# A nanobody on the helices of a winged helix-turn-helix regulator

The target is a winged helix-turn-helix transcriptional regulator from Actinomycetes, or possibly one domain of it: MTNVASEKVFEETAESCGLIRDVLALIGEKWSVIVLDQLRDGPLRFNELRRAAAPVTQRMLSGSLRGLERDGLITRTVYPTVPPKVEYELTEAGRALNSLVYGVAGWADRYLPTVTASRTSYQETR

The starting binder is a nanobody of 114 residues: QVQLQESGGGLVQAGGSLRLSCAASGSISSDDLMGWYRQAPGKQREFVAISEALGTDYAGSVKGRFTISRDNAKNTVYLQMNSLEPEDTAVYYCNVRRLFTRYWGQGTQVTVSA

Co-folded model of the target and the binder:
């Protein structure tokens, strides 16, 4: 049976679990987190992002940008110039997610030796 | 680019306290992770403390004695070091961590005499 344990008063619904799963999946999407990281210092245009995130393909970058915009993590602004100029920028939520993703990198910095040792030990006891 | 400047190091007797400061400038934001590492002579640089989105974390050897805090308005991180031991003697480095990039200061010497 599924059992939910809580140290605090948390109520989780099926909708809330789905949203959490989607965020976890997003953090695992290489190009999405790289795009968020590249936008940290301000708005960028598509080609600036493509260069900064090389070797991302145009197809992969476009897909990541659409997903990030759909989820409210970036905004896309079209300026009425000739030709039109399009810029992408982090939202507040996108910036907060960057901070969390940076924490994952920090965790890796601290525990990679532990993980490596554990992996070696596991294989040796097999 | 990010520039980091540590201060507050020095000589102190065992059992004493010091407060380190690290001011960040350049392309820094409040969302960057800031922390402290240290390196004793002949040893590898080791983690000390970090201030991150969900709180703080410490190396086991300094838990309960060291406290990291952060002033986002000044882009400055502090390390309050209490109950210092001779084994805490090291160069202490400020660190800024992003996804694939780390920035380091030049370090400040902390020496704890018996």

Numbering runs sequentially along each chain, with no antibody scheme. The site is helical and involves two stretches of the target, V33 to R40 and roughly R95 to Y111. CDR1 lies by target R40, R95 and Y102, while CDR2 meets target S99, L100 and R110. CDR3 rests against target V33, I34 and Y102 and sends two arginines to target D109.

All structures and outcomes here are computed, and none is measured. Each mutant is built on the current lead, the best design so far, and compared with it.

## CDR3 and CDR2 against the helices

The first mutant combines R98P, L99F and R102L. Binder R98 lies against target R40 and Y102, binder L99 against target V33, D37 and Y102, and binder R102 pairs with target D109. This mutant is predicted to bind far more weakly than the starting design. It cannot be placed reliably on the target. Proline may distort the loop, but the three effects cannot be separated.

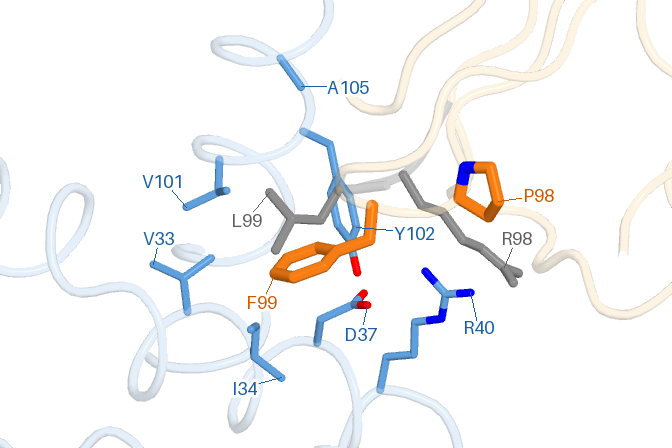
Binder replacements L99F and R98P, with old side chains gray, new ones orange, and target residues, including V33, D37, R40 and Y102, blue. Dashes in these pictures mark polar contacts in a single prediction; some don't hold up in repeat predictions, and the text doesn't count them.

L54Y enlarges a CDR2 leucine that leans on target L100. Predicted binding holds, and the starting design remains the lead. Tyrosine meets the same leucine, and binder R102 settles against target D109. There seems to be room for a ring, but no reward for it.

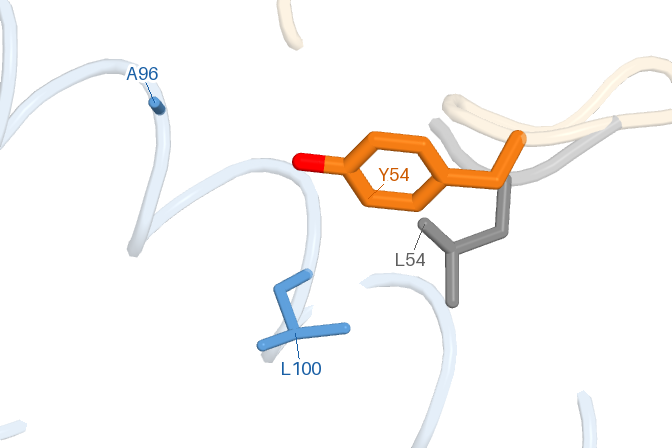
Binder L54Y beside target A96 and L100.

R97N replaces a CDR3 arginine that forms a salt bridge with target D109. Modelled binding strength seems level with the current lead, which is kept. Asparagine only grazes target Y102, G106 and D109. The bridge appears dispensable in this setting, perhaps because binder R102 also pairs with that carboxylate.

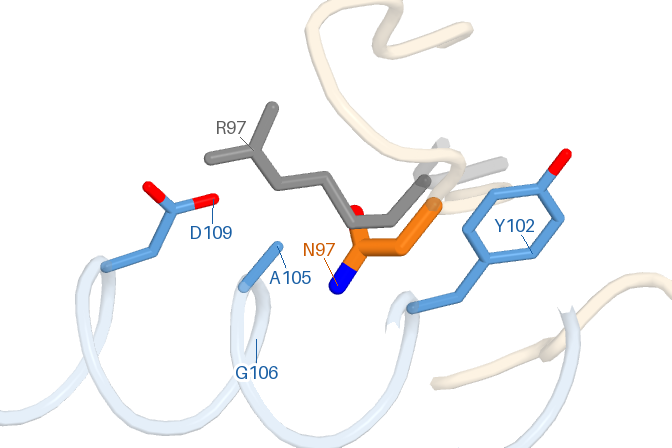
Binder R97N with target Y102, A105, G106 and D109.

## Along the target from S99 to D109

L33N puts an amide in CDR1 where leucine rests on target Y102. The computed verdict is improved binding, and this mutant becomes the current lead. The asparagine hydrogen-bonds to both the side chain and the backbone of target S99. Though similar to leucine in size, it probably suits this spot better because it can satisfy nearby polar groups.

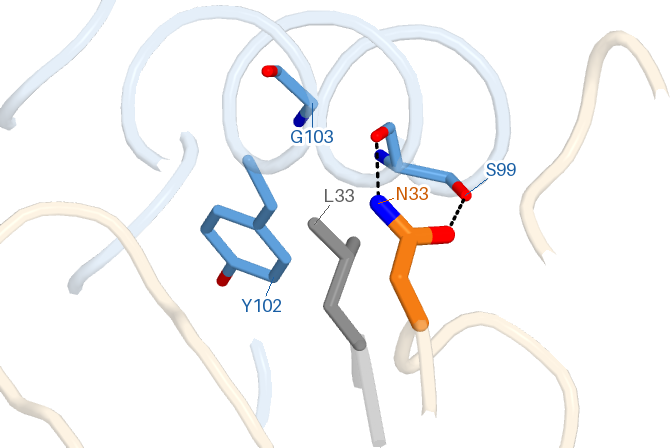
Binder L33N with target S99, Y102 and G103.

R102H changes the other binder arginine paired with target D109. Binding is predicted to be severely impaired. Histidine hardly reaches the aspartate, and binder D31 and N33 lose their hydrogen bonds to the target S99 backbone, with N33 turning to that of target Y102. Shorter and mostly neutral, histidine probably cannot stand in for this salt bridge.

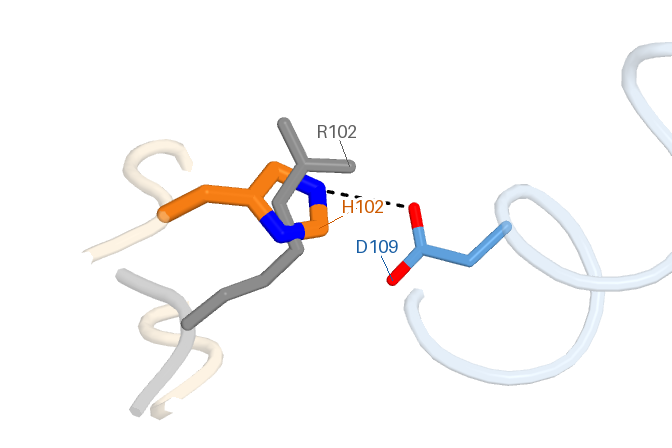
Binder R102H beside target D109.

E52Q removes the charge from a CDR2 residue that just brushes target G103. This mutant is expected to bind about as strongly as the current lead and is not carried forward. Glutamine is equally peripheral, suggesting that the charge does little here.

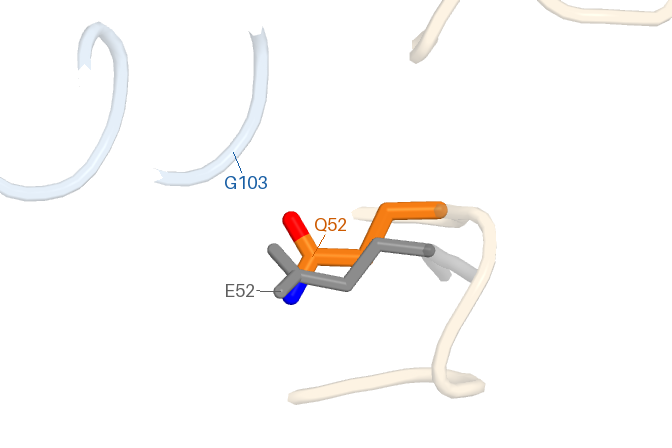
Binder E52Q beside target G103.

## Around target R40 and Y102

D32S, L54G and R98I come together. Binder D32 forms a salt bridge with target R40, binder L54 contacts target L100, and binder R98 lies along target R40 and Y102. Predicted binding worsens sharply. No dependable binding geometry emerges, plausibly because contacts in all three loops are disturbed at once.

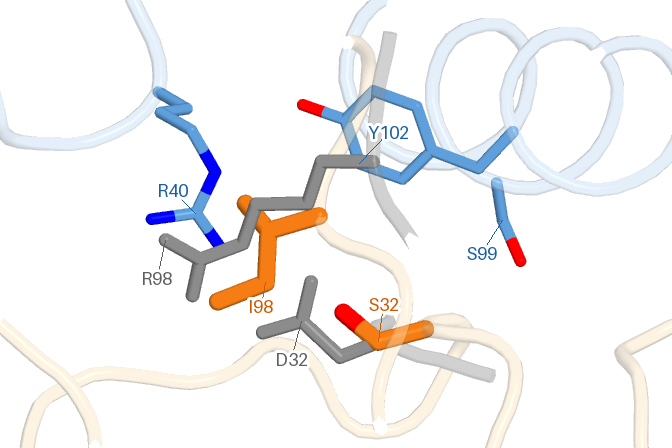
Binder R98I and D32S, laid onto the earlier design's pose, with target R40, S99 and Y102.

R98A alone truncates that arginine, which contacts target Y102 and R40 while bringing its own positive charge close to the latter. Computed binding strength is far below that of the current lead. Alanine scarcely meets target Y102, and both CDR1 hydrogen bonds to the target S99 backbone disappear, although binder E52 gains a salt bridge to target R110. Whatever the long side chain contributes apparently outweighs the repulsion.

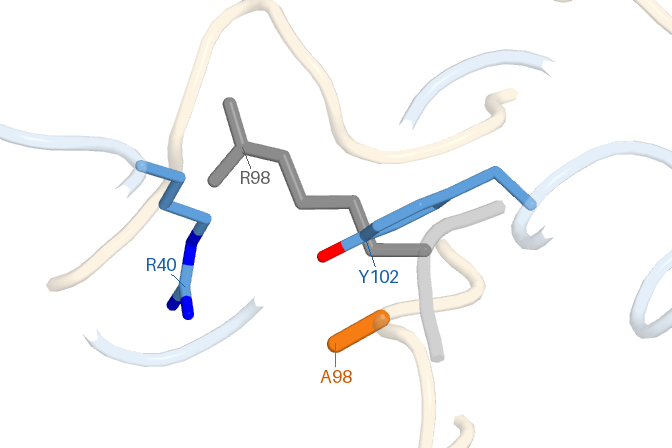
Binder R98A with target R40 and Y102.

R98N puts a neutral, polar side chain in place of the same arginine against target R40 and Y102. The modelled verdict is much worse binding. Asparagine keeps contact with the tyrosine but not with target R40, and the same CDR1 bonds are lost. Touching the ring seems insufficient; length, positive charge or both may matter.

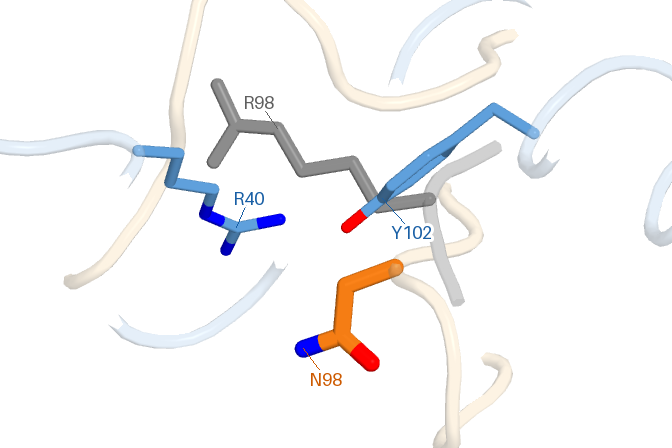
Binder R98N with target R40 and Y102.

D32W exchanges the CDR1 aspartate paired with target R40 for an indole. Binding is predicted to be impaired. Tryptophan lies against the arginine, but the salt bridge goes, as do the bonds to the target S99 backbone. Aromatic contact appears a poor substitute for a complementary charge here.

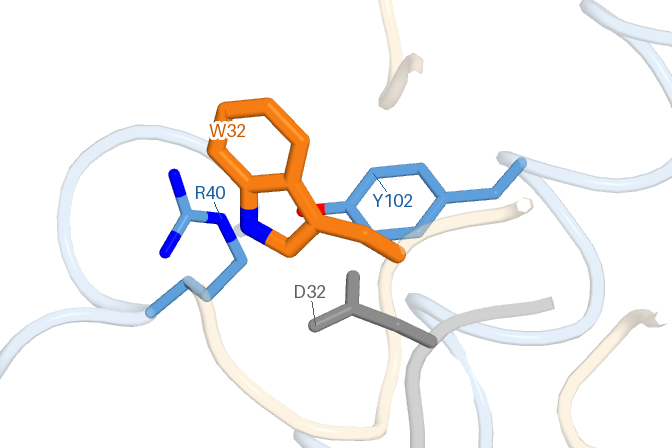
Binder D32W with target R40 and Y102.

D32H, N33W and R98E change, respectively, the salt bridge to target R40, the hydrogen bonds to target S99 and the contact with target R40 and Y102. This mutant is predicted to bind far more weakly than the current lead. It has no trustworthy placement from which to read contacts. An acid near target R40 sounds attractive, but any benefit is hidden in this combination.

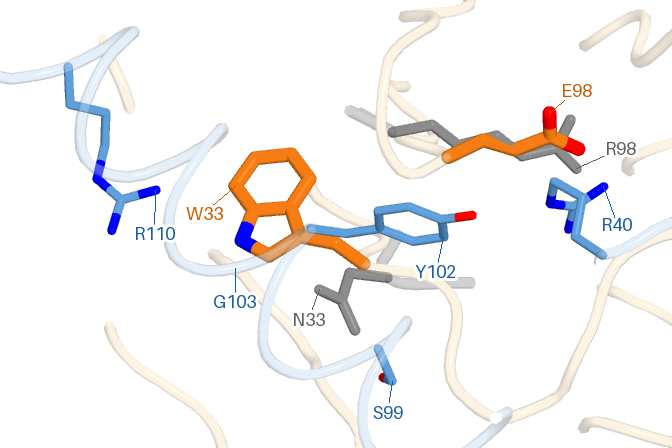
Binder N33W and R98E, laid onto the earlier design's pose, with target residues including R40, S99 and Y102.

## The two flanks, target D109 and R40

R97M replaces the binder arginine that, in the current lead, touches target A105 and pairs with target D109. Modelled binding holds, and the lead keeps its arginine. Methionine settles on target G106, and binder A53 gains contact with target S99. Nonpolar contact may offset the missing bridge, although the earlier asparagine suggests there is little to offset.

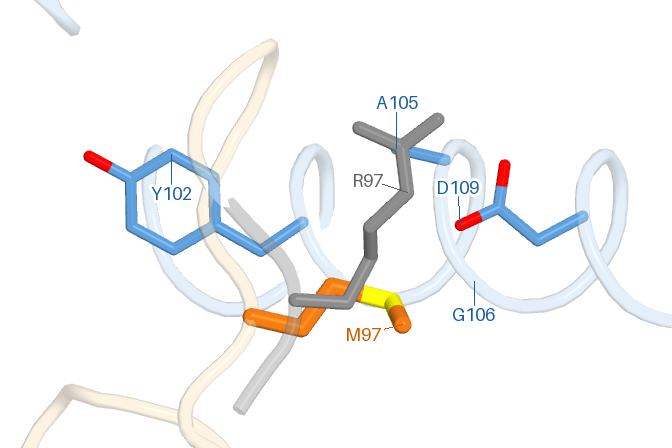
Binder R97M with target Y102, A105, G106 and D109.

D31L, E52S and R98K span all three loops. Binder D31 touches target R95 and makes a backbone hydrogen bond with target S99, binder E52 skims target G103, and binder R98 rests on target R40 and Y102. Predicted binding strength is higher, and all three replacements pass into the current lead.

The pose shifts. Binder L31 lies against target R40, N98, S99 and Y102, binder N33 trades the backbone of target S99 for that of Y102, and binder I50 reaches target G106. Binder S52 stays peripheral, K98 remains near target R40 without the arginine's packing, and binder L99 loses target V33 and I34. The gain may come from this overall reseating, and no single replacement can claim it.

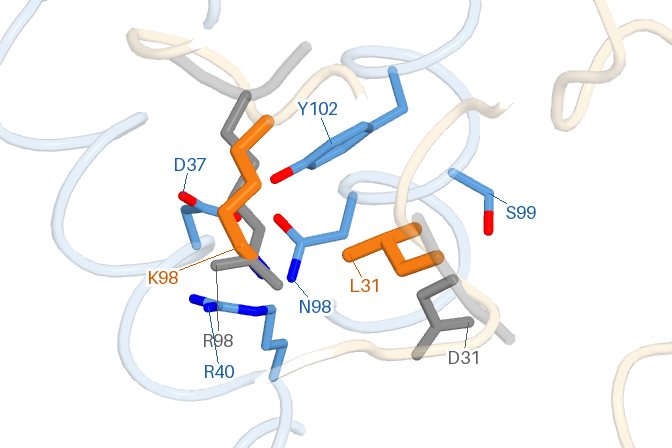
Binder D31L and R98K, with the old binder laid onto the new pose, near target R40, N98, S99 and Y102.

L31G strips away the leucine that contacts target R40, N98, S99 and Y102. The computed verdict is steady binding, and leucine stays in the lead. Glycine makes only glancing contact with target R40 and Y102. The leucine's packing, convincing as it looks, therefore seems unnecessary for the preceding gain.

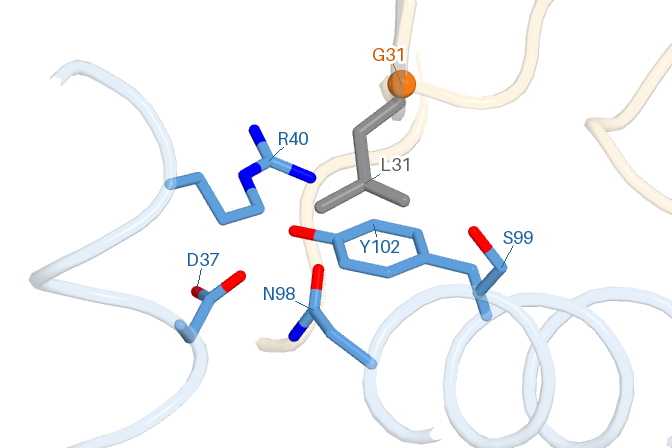
Binder L31G with target D37, R40, N98, S99 and Y102.

## The charged pair, target D109 and R110

R97N returns in the shifted pose, where the binder arginine still pairs with target D109. Binding is expected to be impaired. Asparagine touches and hydrogen-bonds to the aspartate, but binder Y58 loses its backbone hydrogen bond to target R110. The same replacement was neutral in the starting design, so this arrangement may depend more on the arginine.

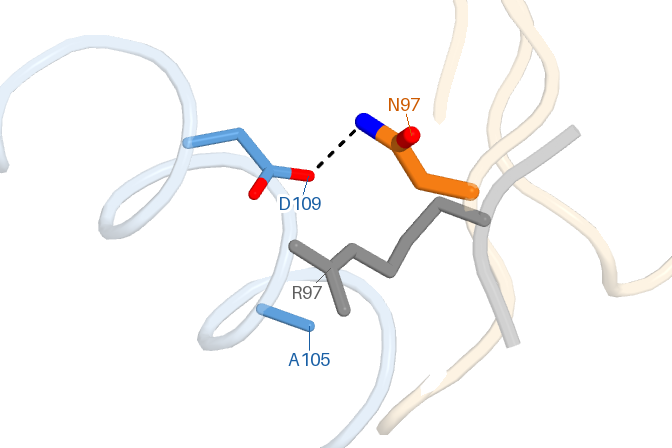
Binder R97N with target A105 and D109.

D57K reverses the charge of a CDR2 aspartate that lies against target R110 in a salt bridge. Predicted binding worsens greatly. Lysine still touches the arginine, but the bridge is gone, and binder N33 no longer rests against target Y102. Turning an attractive pair into two adjacent positive charges is the likely cost.

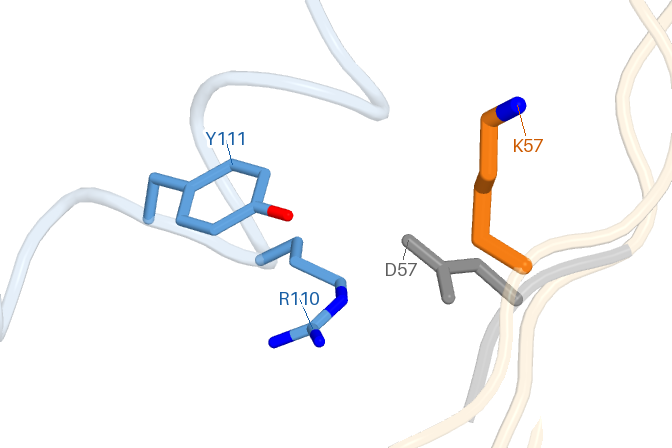
Binder D57K with target R110 and Y111.

## The Y102 surface and the CDR2 edge

D32V, A59Q and K98F are combined. In the current lead, binder D32 only brushes target R40 and Y102, binder A59 skims target R110, and binder K98 sits near target R40. Modelled binding strength is lower. Phenylalanine lies against target R40 and Y102, while valine and glutamine make little contact, and binder L31 loses target R40, N98 and Y102. The ring may compete with CDR1 for this surface, though its effect is not isolated.

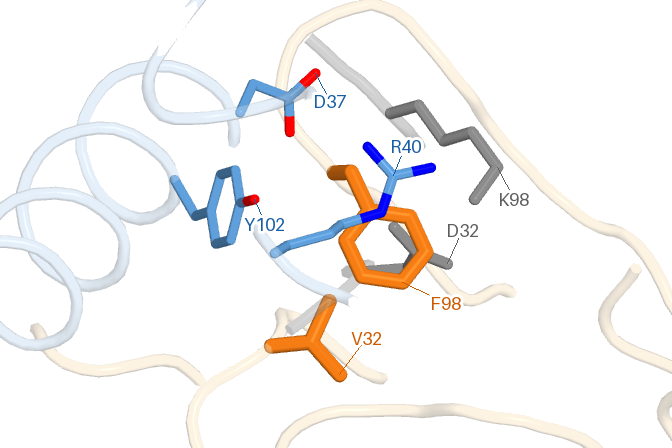
Binder K98F and D32V with target D37, R40 and Y102.

L31D, N33L and S52I restore two starting residues and enlarge a third position. Binder L31 contacts target R40, N98, S99 and Y102, binder N33 touches target Y102 and bonds to its backbone, and binder S52 grazes target G103. The predicted verdict is far worse binding. Aspartate and isoleucine hardly engage, leucine meets target Y102 and A105 without the hydrogen bond, and binder I50, A53 and L54 each lose contact with part of the helix. Losing the asparagine is a plausible contributor, given its earlier benefit alone, but the others may share the blame.

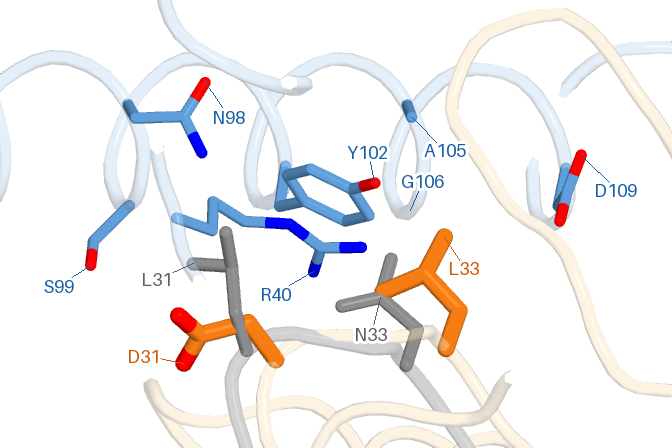
Binder L31D and N33L with target residues including R40, S99, Y102 and A105.

Y58D replaces a CDR2 tyrosine that makes a backbone hydrogen bond with target R110. Computed binding is improved, and this mutant becomes the current lead. The backbone bond persists, binder framework residue F47 gains contact with target D109, and binder L31 loses target S99. These contacts do not clearly explain the gain; extra negative charge in the general vicinity of target R110 may help.

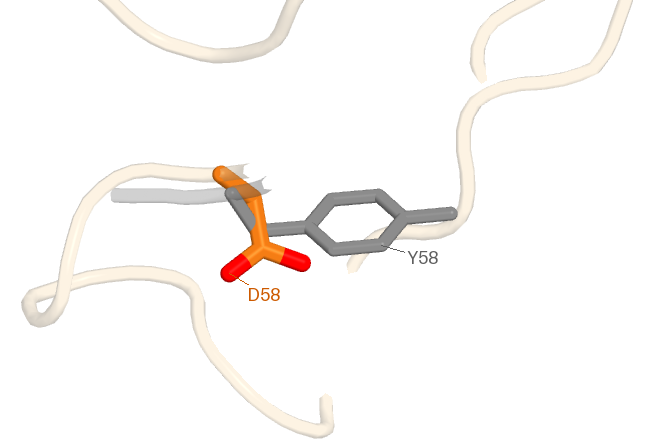
Binder Y58D, with no target residue close enough to be drawn.

## What this target wants

The best design carries D31L, L33N, E52S, Y58D and R98K: QVQLQESGGGLVQAGGSLRLSCAASGSISSLDNMGWYRQAPGKQREFVAISSALGTDDAGSVKGRFTISRDNAKNTVYLQMNSLEPEDTAVYYCNVRKLFTRYWGQGTQVTVSA

It is predicted to bind far better than the starting design, with moderate confidence in the modelled interface.

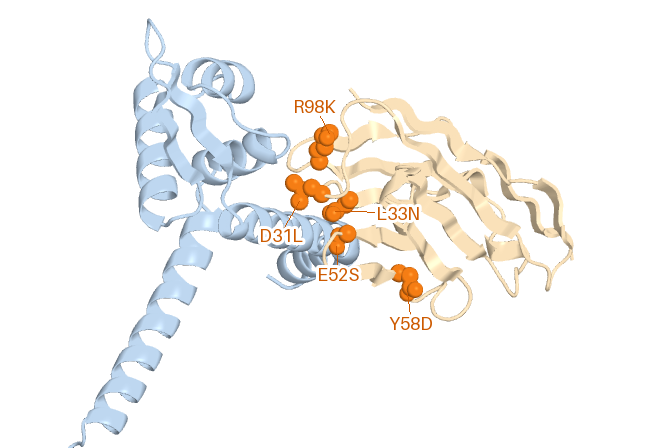
The whole final complex, with the target pale blue, the binder pale orange and side chains that differ from the start as orange spheres.

At the centre of the site, the predictions favor a small hydrogen-bonding side chain at binder position 33, where asparagine reaches the target backbone at S99 or Y102, depending on the pose. Nonpolar contacts surround it: binder L54 on target L100, binder L99 on target V33, V101 and Y102, and binder F100 on target I34. Of these three, only position 54 is tested alone, and it accepts tyrosine.

On the flanks, the predictions mostly favor complementary charge. That means aspartate at binder position 32 for target R40, aspartates at 57 and 58 on the side of target R110, and arginines at 97 and 102 toward target D109. Binder R97 matters only in the later lead, while R102 matters when tested but makes no clear contact in the final model. Binder position 98 is the exception, preferring a long, basic side chain despite the nearby target R40.

Binder positions 31 and 52 look more forgiving, accepting glycine and glutamine respectively. The predictions argue against short side chains at 98, lysine at 57, histidine at 102 and tryptophan at 32, and against assuming that a replacement tolerated in one pose will be tolerated in another.